An arginine projects from an exposed strand of the target, the ferrous iron transporter FeoA-like domain-containing protein from Bacillota, placing a positive charge beside backbone groups available for hydrogen bonding. The starting design, a 77-residue minibinder, pairs a short strand with this edge and lays its third helix alongside.

Target sequence: MPLALAASGDRRIVKSYYGSEEMKRHLESLGFVKGQEVEVLGENASGMTLIIRGTRIALNRSLAQKIMVE

Starting binder sequence: MKKFSKKEKKFINKLESLSDEEAGKYLFNGGAEEVEPEDEKHILKIFAAYDKYKEIYGDEEIAGKYARKEIEKLKNQ

Computed backbone of the complex, before any changes:
């Protein structure tokens, strides 16, 4: 499912994402790698806040729609 | 930038140094940032401005322009 559909409190596993190679490198640098657990702290019309490996990440909605989780 | 973290200051300074079109492309590929709790709202507002105007106009330069304008609003608070 797209990460953008996850609710506050969800814990999901990164499955894949699609986009440019530049986007891929940026996401990987933040810890969005296949198999990585992410915890959704909050979600609203502006975007999402997550925890990845203990780090707080702010993420816009358009990018959250391109990240697939399971 | 009185209450921005070092990481957020870098992000903001980067966007301010770019043209509107360059800022739009930067956010298209990198609308994700490590943040501190006190900075989270500011970053999300910049992201939301980019997303809103990109969706309305389909134009990176316009989206980048409004994302950079959001920075000016935050600095004047």
């Amino acid at each position: 499912m797209p990460l953008a559909l996850a609710a506050s409190g969800d814990r999901r596993i990164v499955k894949s994402y699609y986009g440019s190679e530049e986007m891929k490198r940026h996401l990987e640098s933040l810890g969005f790698v296949k198999g990585q657990e992410v915890e959704v702290l909050g979600e609203n019309a502006s975007g999402m806040t997550l925890i990845i490996r203990g780090t707080r990440i702010a993420l816009n909605r358009s990018l959250a729609q391109k990240i697939m989780v399971e | 930038m009185k209450k921005f973290s070092k990481k957020e200051k870098k992000f903001i300074n980067k966007l301010e140094s770019l043209s509107d079109e360059e800022a739009g492309k930067y956010l298209f590929n990198g609308g994700a940032e490590e943040v501190e709790p006190e900075d989270e709202k500011h970053i999300l507002k910049i992201f939301a401005a980019y997303d809103k105007y990109k969706e309305i106009y389909g134009d990176e330069e316009i989206a980048g322009k409004y994302a950079r304008k959001e920075i000016e609003k935050l600095k004047n608070q």

Every structure and effect on binding described here comes from a model's assessment of the predicted interface, not from measurement. All mutations are in the binder, and each variant is built on and compared with the best design so far.

## Variant 1: Phe47Ser

Phe47Ser is predicted to be strongly deleterious. In the starting design, Phe47 extends from the third helix onto target Ala58, Leu59 and Asn60. With serine, the model finds no reliable binding arrangement, probably because so small and polar a side chain leaves that patch uncovered.

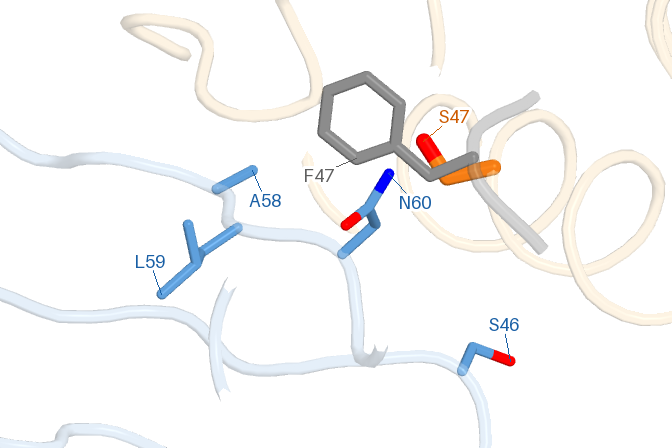
Phe47Ser, with the old side chain in gray, the new one in orange, and target Ser46, Ala58, Leu59 and Asn60 in blue. Each close-up shows one of several predicted models, with close polar atoms joined by dashes; the text counts only contacts that most of the models share.

## Variant 2: Asn29Asp + Glu33Met

Asn29Asp + Glu33Met is computed to be favorable and is carried forward. Asp29 keeps the hydrogen bond to target Ser20 and gains packing against target Met23, although a hydrogen bond to target Glu22 gives way to a close approach of like charges. Met33 preserves the backbone bond to target Ala58, and binder Ala32 now meets target Leu59. Neither mutation can be credited alone.

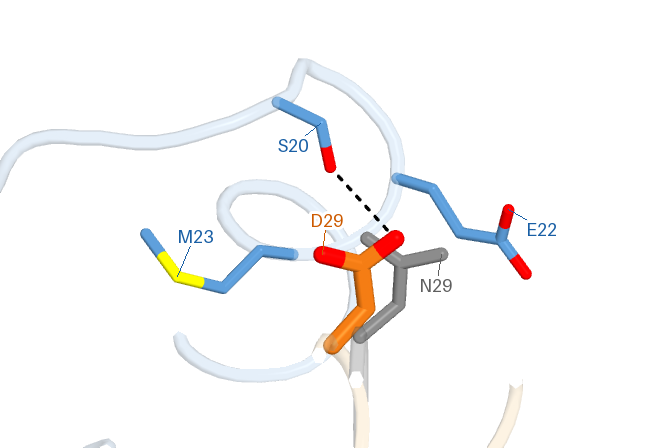
Asn29Asp beside target Ser20, Glu22 and Met23.

## Variant 3: Gly30Tyr + Phe47Thr

The calculation strongly disfavors Gly30Tyr + Phe47Thr, and no dependable complex emerges. Gly30, in a loop, only grazes target His26 and Leu63. Given the serine result, losing the Phe47 ring could explain the outcome, so little is learned about Tyr30.

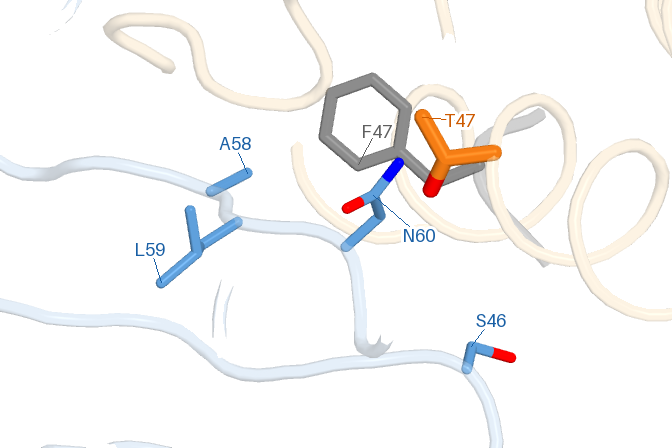
Phe47Thr with target Ser46, Ala58, Leu59 and Asn60.

## Variant 4: Leu27Arg + Glu40Asn

Leu27Arg + Glu40Asn is computed to be highly unfavorable, leaving the binder's placement uncertain. Binder Leu27 hardly reaches target Asn60, whereas Glu40, on the third helix, hydrogen-bonds to target Thr49 and forms a salt bridge with the exposed arginine, Arg56. Removing that charge pair is a plausible cause.

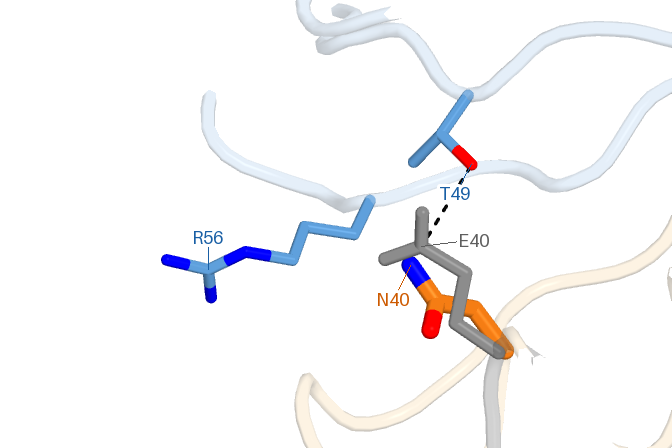
Glu40Asn near target Thr49 and Arg56.

## Variant 5: Gly30Ser + Tyr50Gln

Gly30Ser + Tyr50Gln is predicted to be markedly deleterious. Both positions touch the target only lightly before and after, the first near target His26 and the second near target Asn60. The contacts do not explain the loss.

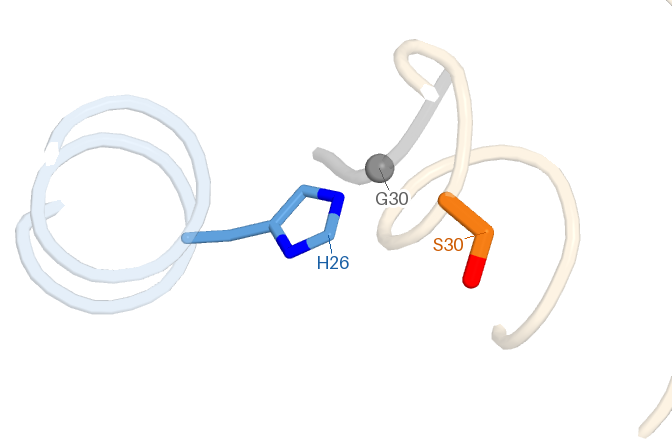
Gly30Ser next to target His26.

## Variant 6: Val35Trp + Phe47Leu

Val35Trp + Phe47Leu is heavily disfavored by the calculation, which cannot place the binder with confidence. Val35 normally bonds to the backbone of target Arg56 and rests against both it and Ala58. Tryptophan may crowd this spot, or leucine may substitute poorly for the flat Phe47 ring.

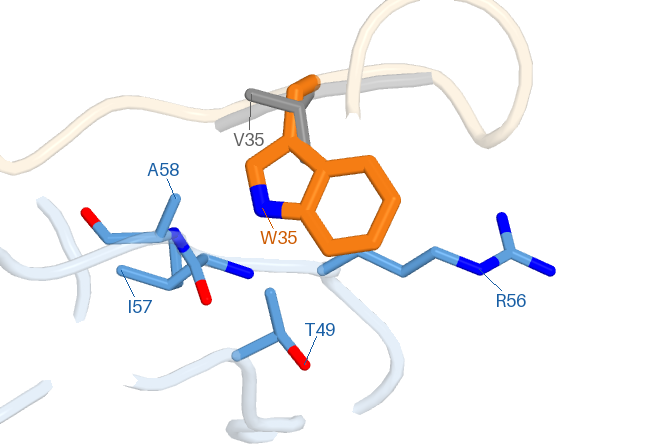
Val35Trp with target Thr49, Arg56, Ile57 and Ala58.

## Variant 7: Gly30His

Gly30His is predicted to be beneficial and joins the best design so far. Where glycine offers no side chain, histidine hydrogen-bonds to target Glu22 and packs against Glu22 and His26. Its polar ring seems well suited to this face of the target helix. Binder Phe28, Asp29 and Leu44 also gain packing, against target Met23, Glu22 and Ala58 respectively.

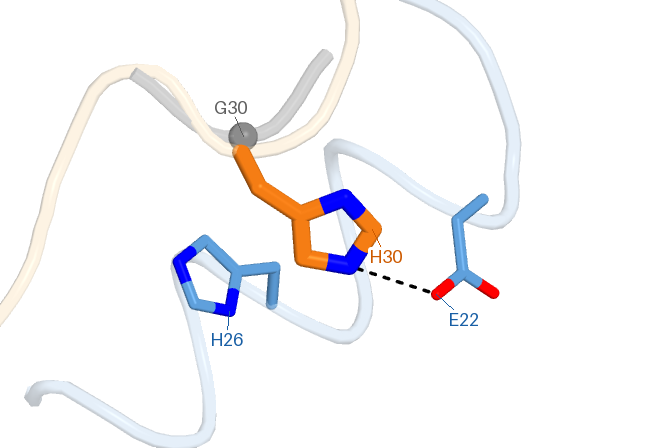
Gly30His beside target Glu22 and His26.

## Variant 8: Asp29Leu + Glu40Leu

Asp29Leu + Glu40Leu is computed to be very unfavorable. The leucines retain packing but cannot make the hydrogen bonds to target Ser20 and Thr49 or the salt bridge to target Arg56. Binder His30 also loses hold of target Glu22. Hydrophobic contact apparently cannot replace these polar links.

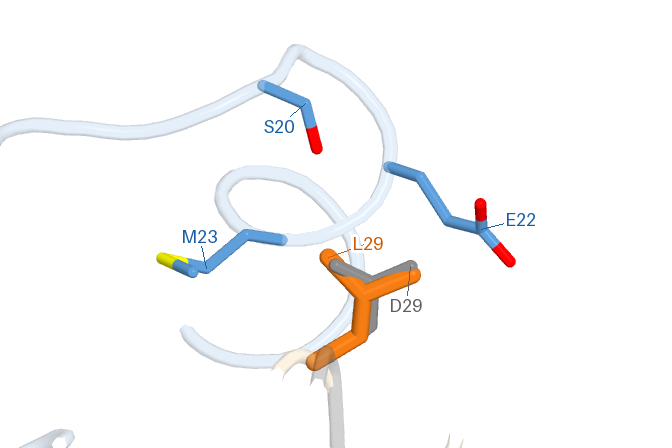
Asp29Leu with target Ser20, Glu22 and Met23.

## Variant 9: Ile43Leu

The calculation disfavors Ile43Leu. On the third helix, leucine packs against target Ala58, which isoleucine only brushes, but binder Leu44 loses its own contact with that alanine. The neighbors may be competing for one small surface.

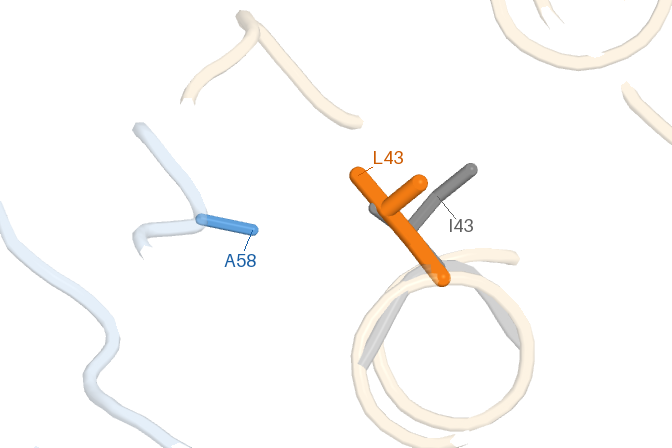
Ile43Leu near target Ala58.

## Variant 10: Glu36Tyr

Glu36Tyr is predicted to be neutral and is not kept. Either side chain at this loop position merely skims target Arg56, which probably explains the indifference.

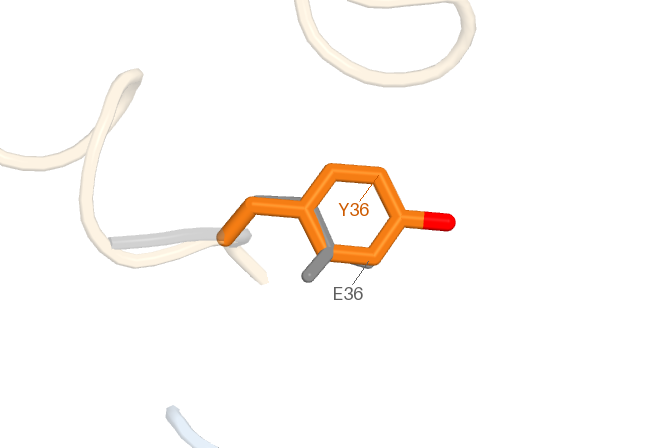
Glu36Tyr, with no target residue near enough to be drawn.

## Variant 11: Met33Leu + Phe47Tyr

Met33Leu + Phe47Tyr is favored by the calculation, and both mutations are retained. Leu33 maintains the backbone bond to target Ala58, while Tyr47 keeps an aromatic ring over target Ala58, Leu59 and Asn60. Binder Ala32 loses its packing against target Leu59. These contacts reveal neither why the pair helps nor which mutation is responsible.

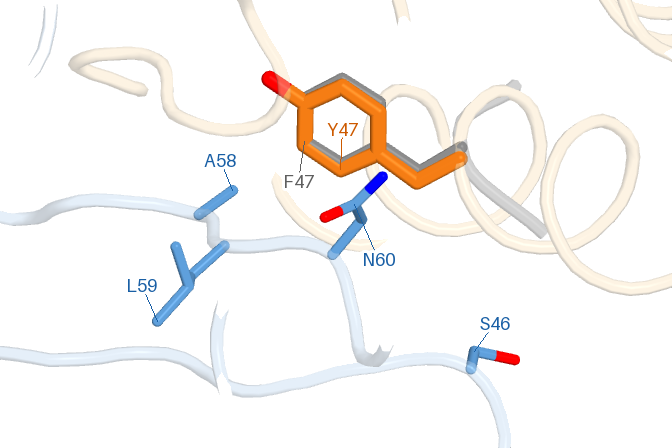
Phe47Tyr with target Ser46, Ala58, Leu59 and Asn60.

## Variant 12: Ala32Phe

Ala32Phe is predicted to be severely deleterious, with no trustworthy complex. Ala32 lies in the binder's strand, its backbone hydrogen-bonded to target His26. A phenyl ring is probably too large to fit while the strands remain paired.

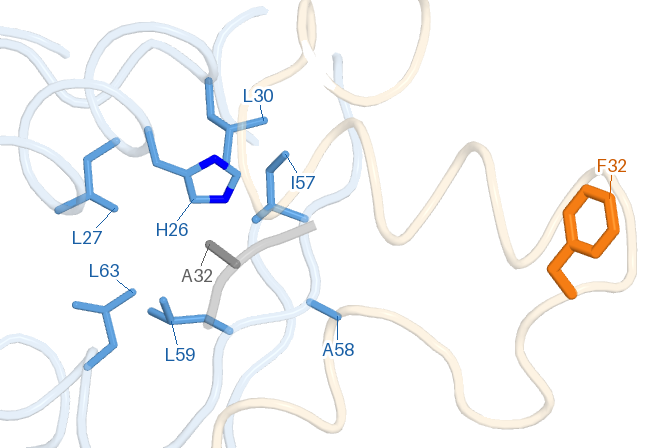
Ala32Phe laid onto the earlier design's pose, among target His26, Leu27, Leu30, Ile57, Leu59 and Leu63.

## Variant 13: Glu40Asp + Ile43Leu

Glu40Asp + Ile43Leu is computed to be strongly unfavorable. Asp40 makes no stable target contact, and Leu43 only grazes target Ala58. The binder shifts, its Leu44 leaving target Ala58 and its Asp51 losing a hydrogen bond to target Asn60. Aspartate keeps the charge but seems too short to reach target Thr49 and Arg56, though Ile43Leu, already disfavored alone, may contribute.

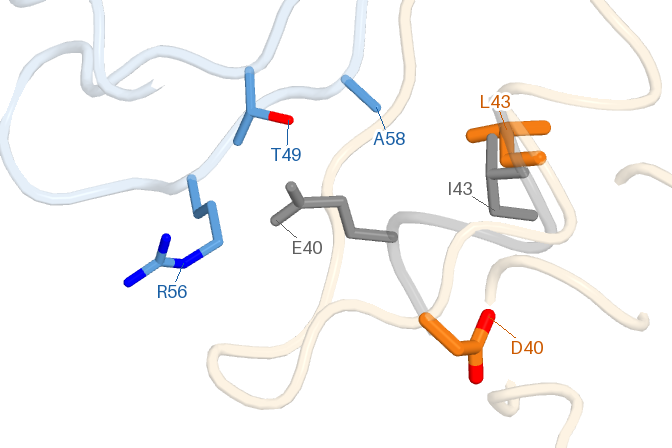
Glu40Asp + Ile43Leu with target Thr49, Arg56 and Ala58.

## Variant 14: Ala32Arg + Leu44Val

The calculation sharply disfavors Ala32Arg + Leu44Val and yields no reliable placement. Arginine again puts bulk at position 32, while valine shortens a side chain that lies against target Gly47 and Ala58. Either could be damaging.

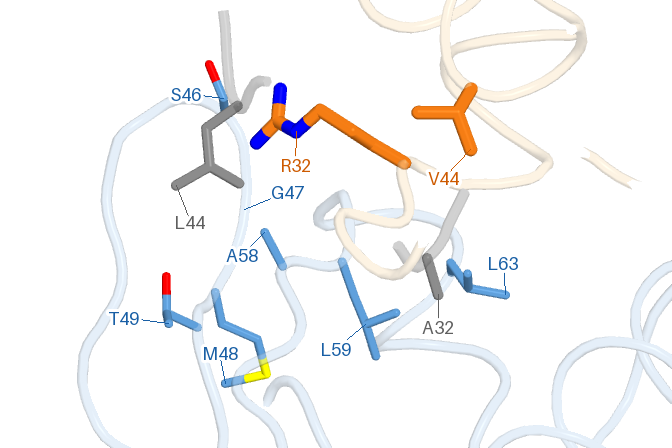
Ala32Arg + Leu44Val with target residues including Gly47, Ala58, Leu59 and Leu63.

## Variant 15: Gly31Phe + Ala32Pro

Gly31Phe + Ala32Pro is predicted to be highly deleterious. Both add packing: Phe31 against target Ala58, Leu59 and Asn60, and Pro32 against target Leu27, Leu30, Leu59 and Leu63. However, the backbone bond from Gly31 to target Asn60 disappears, as do the hydrogen bonds from binder Asp29 and His30. The extra packing seems to come at the expense of polar alignment.

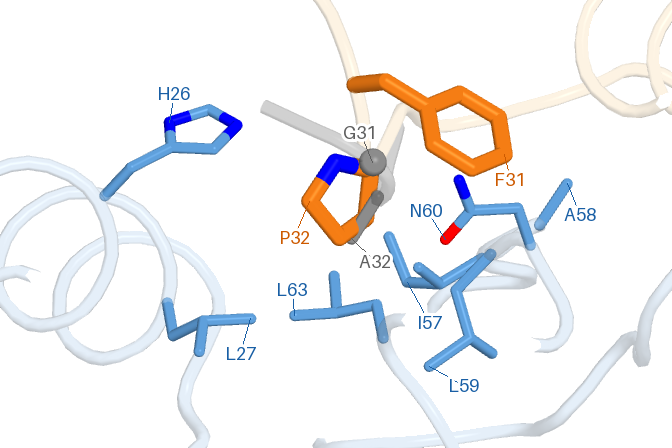
Gly31Phe + Ala32Pro with target residues including His26, Leu27, Leu59 and Asn60.

## Variant 16: Leu27Ser + Asp29Glu

Leu27Ser + Asp29Glu is computed to be neutral and is not carried forward. Ser27 stays at the fringe, and Glu29 reproduces aspartate's contacts with target Ser20, Glu22 and Met23. Binder Phe28 gains packing against target Ser62, Leu63 and Lys66, without net benefit.

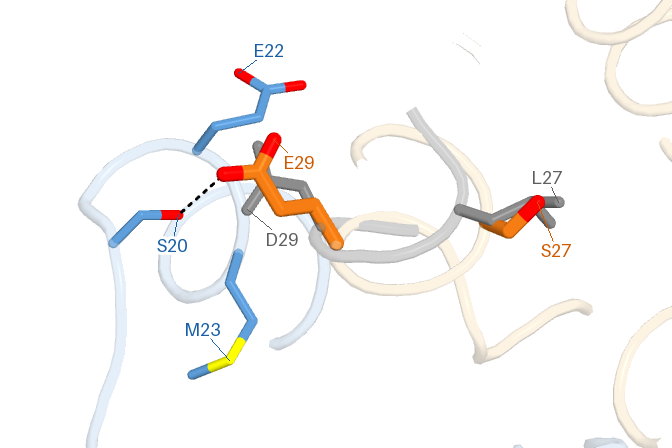
Leu27Ser + Asp29Glu with target Ser20, Glu22 and Met23.

## Variant 17: Asp29Glu + Glu40Asn

Asp29Glu + Glu40Asn is strongly disfavored by the calculation. Asn40 still hydrogen-bonds to target Thr49 but lacks the salt bridge, while binder Glu29 and Asp51 lose bonds to target Ser20 and Asn60 respectively. Since Glu29 is tolerated in the previous variant, the missing charge at position 40 is the likelier cause.

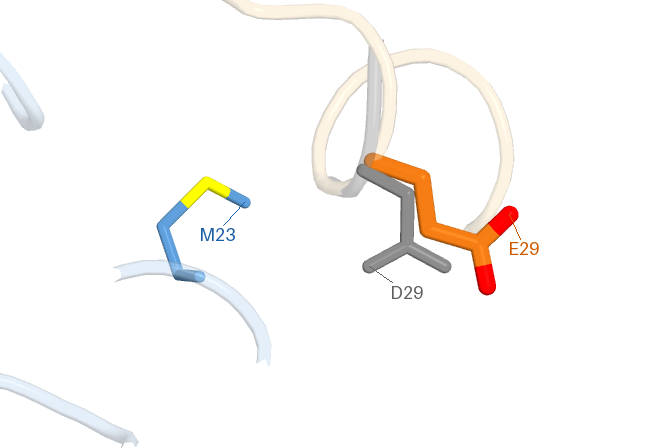
Asp29Glu near target Met23, with the old binder laid onto the new pose.

## Variant 18: His30Ser

His30Ser is computed to be very unfavorable. Serine loses the hydrogen bond to target Glu22 and scarcely reaches target His26. The binder shifts, separating its Asp29 from target Ser20 and its Leu44 from target Ala58, which suggests that histidine helps position the wider interface.

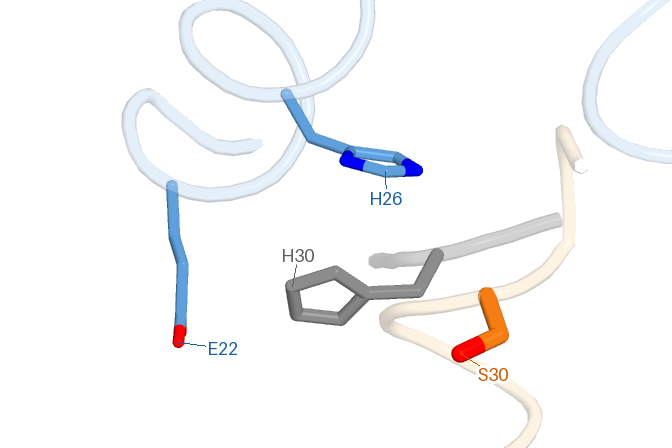
His30Ser beside target Glu22 and His26.

## Variant 19: Phe28Ile + Glu34Arg

Phe28Ile + Glu34Arg is predicted to be deleterious. Ile28 gives up the ring's packing against target Met23, while Arg34 keeps contact with target Thr55 and adds Ile57. The lost packing may be responsible, or perhaps the positive charge introduced near target Arg56.

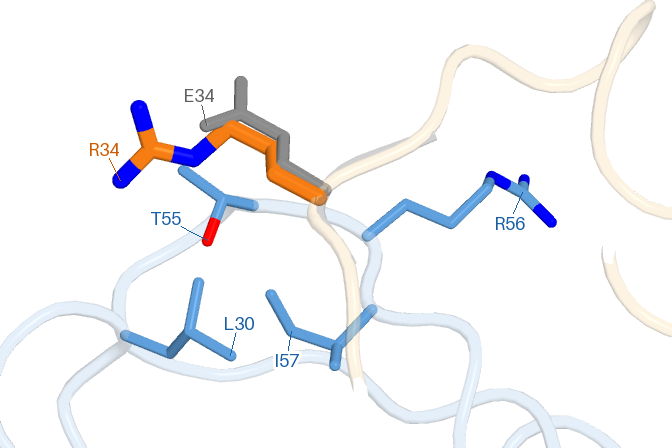
Glu34Arg with target Leu30, Thr55, Arg56 and Ile57.

## What the target wants

The best design overall is variant 11, which carries Asn29Asp + Gly30His + Glu33Leu + Phe47Tyr relative to the start and is computed to be far more favorable.

Final binder sequence: MKKFSKKEKKFINKLESLSDEEAGKYLFDHGALEVEPEDEKHILKIYAAYDKYKEIYGDEEIAGKYARKEIEKLKNQ

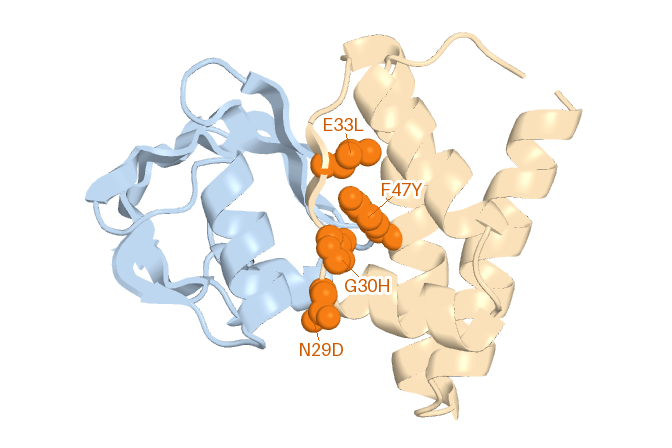
The final complex, with the target in pale blue, the binder in pale orange, and side chains that differ from the start as orange spheres.

The predictions favor a binder whose backbone at positions 31, 33 and 35 pairs with target Asn60, Ala58 and Arg56. On the third helix, they favor an aromatic ring at 47 over target Ala58 to Asn60, and glutamate at 40, with the reach and charge to engage target Thr49 and Arg56, although position 40 is never mutated alone. Binder Leu44 adds packing, and binder Asp51 hydrogen-bonds to target Asn60 through Ser62.

Facing the target helix around Glu22, the preferred binder residues are histidine at 30 and, less certainly, phenylalanine at 28 and an acidic side chain at 29 that bonds to target Ser20. The predictions argue against replacing the small binder residues Gly31 and Ala32 with bulky or rigid ones, shrinking the side chains at 30, 40 or 47, and trading hydrogen bonds for hydrophobic contact.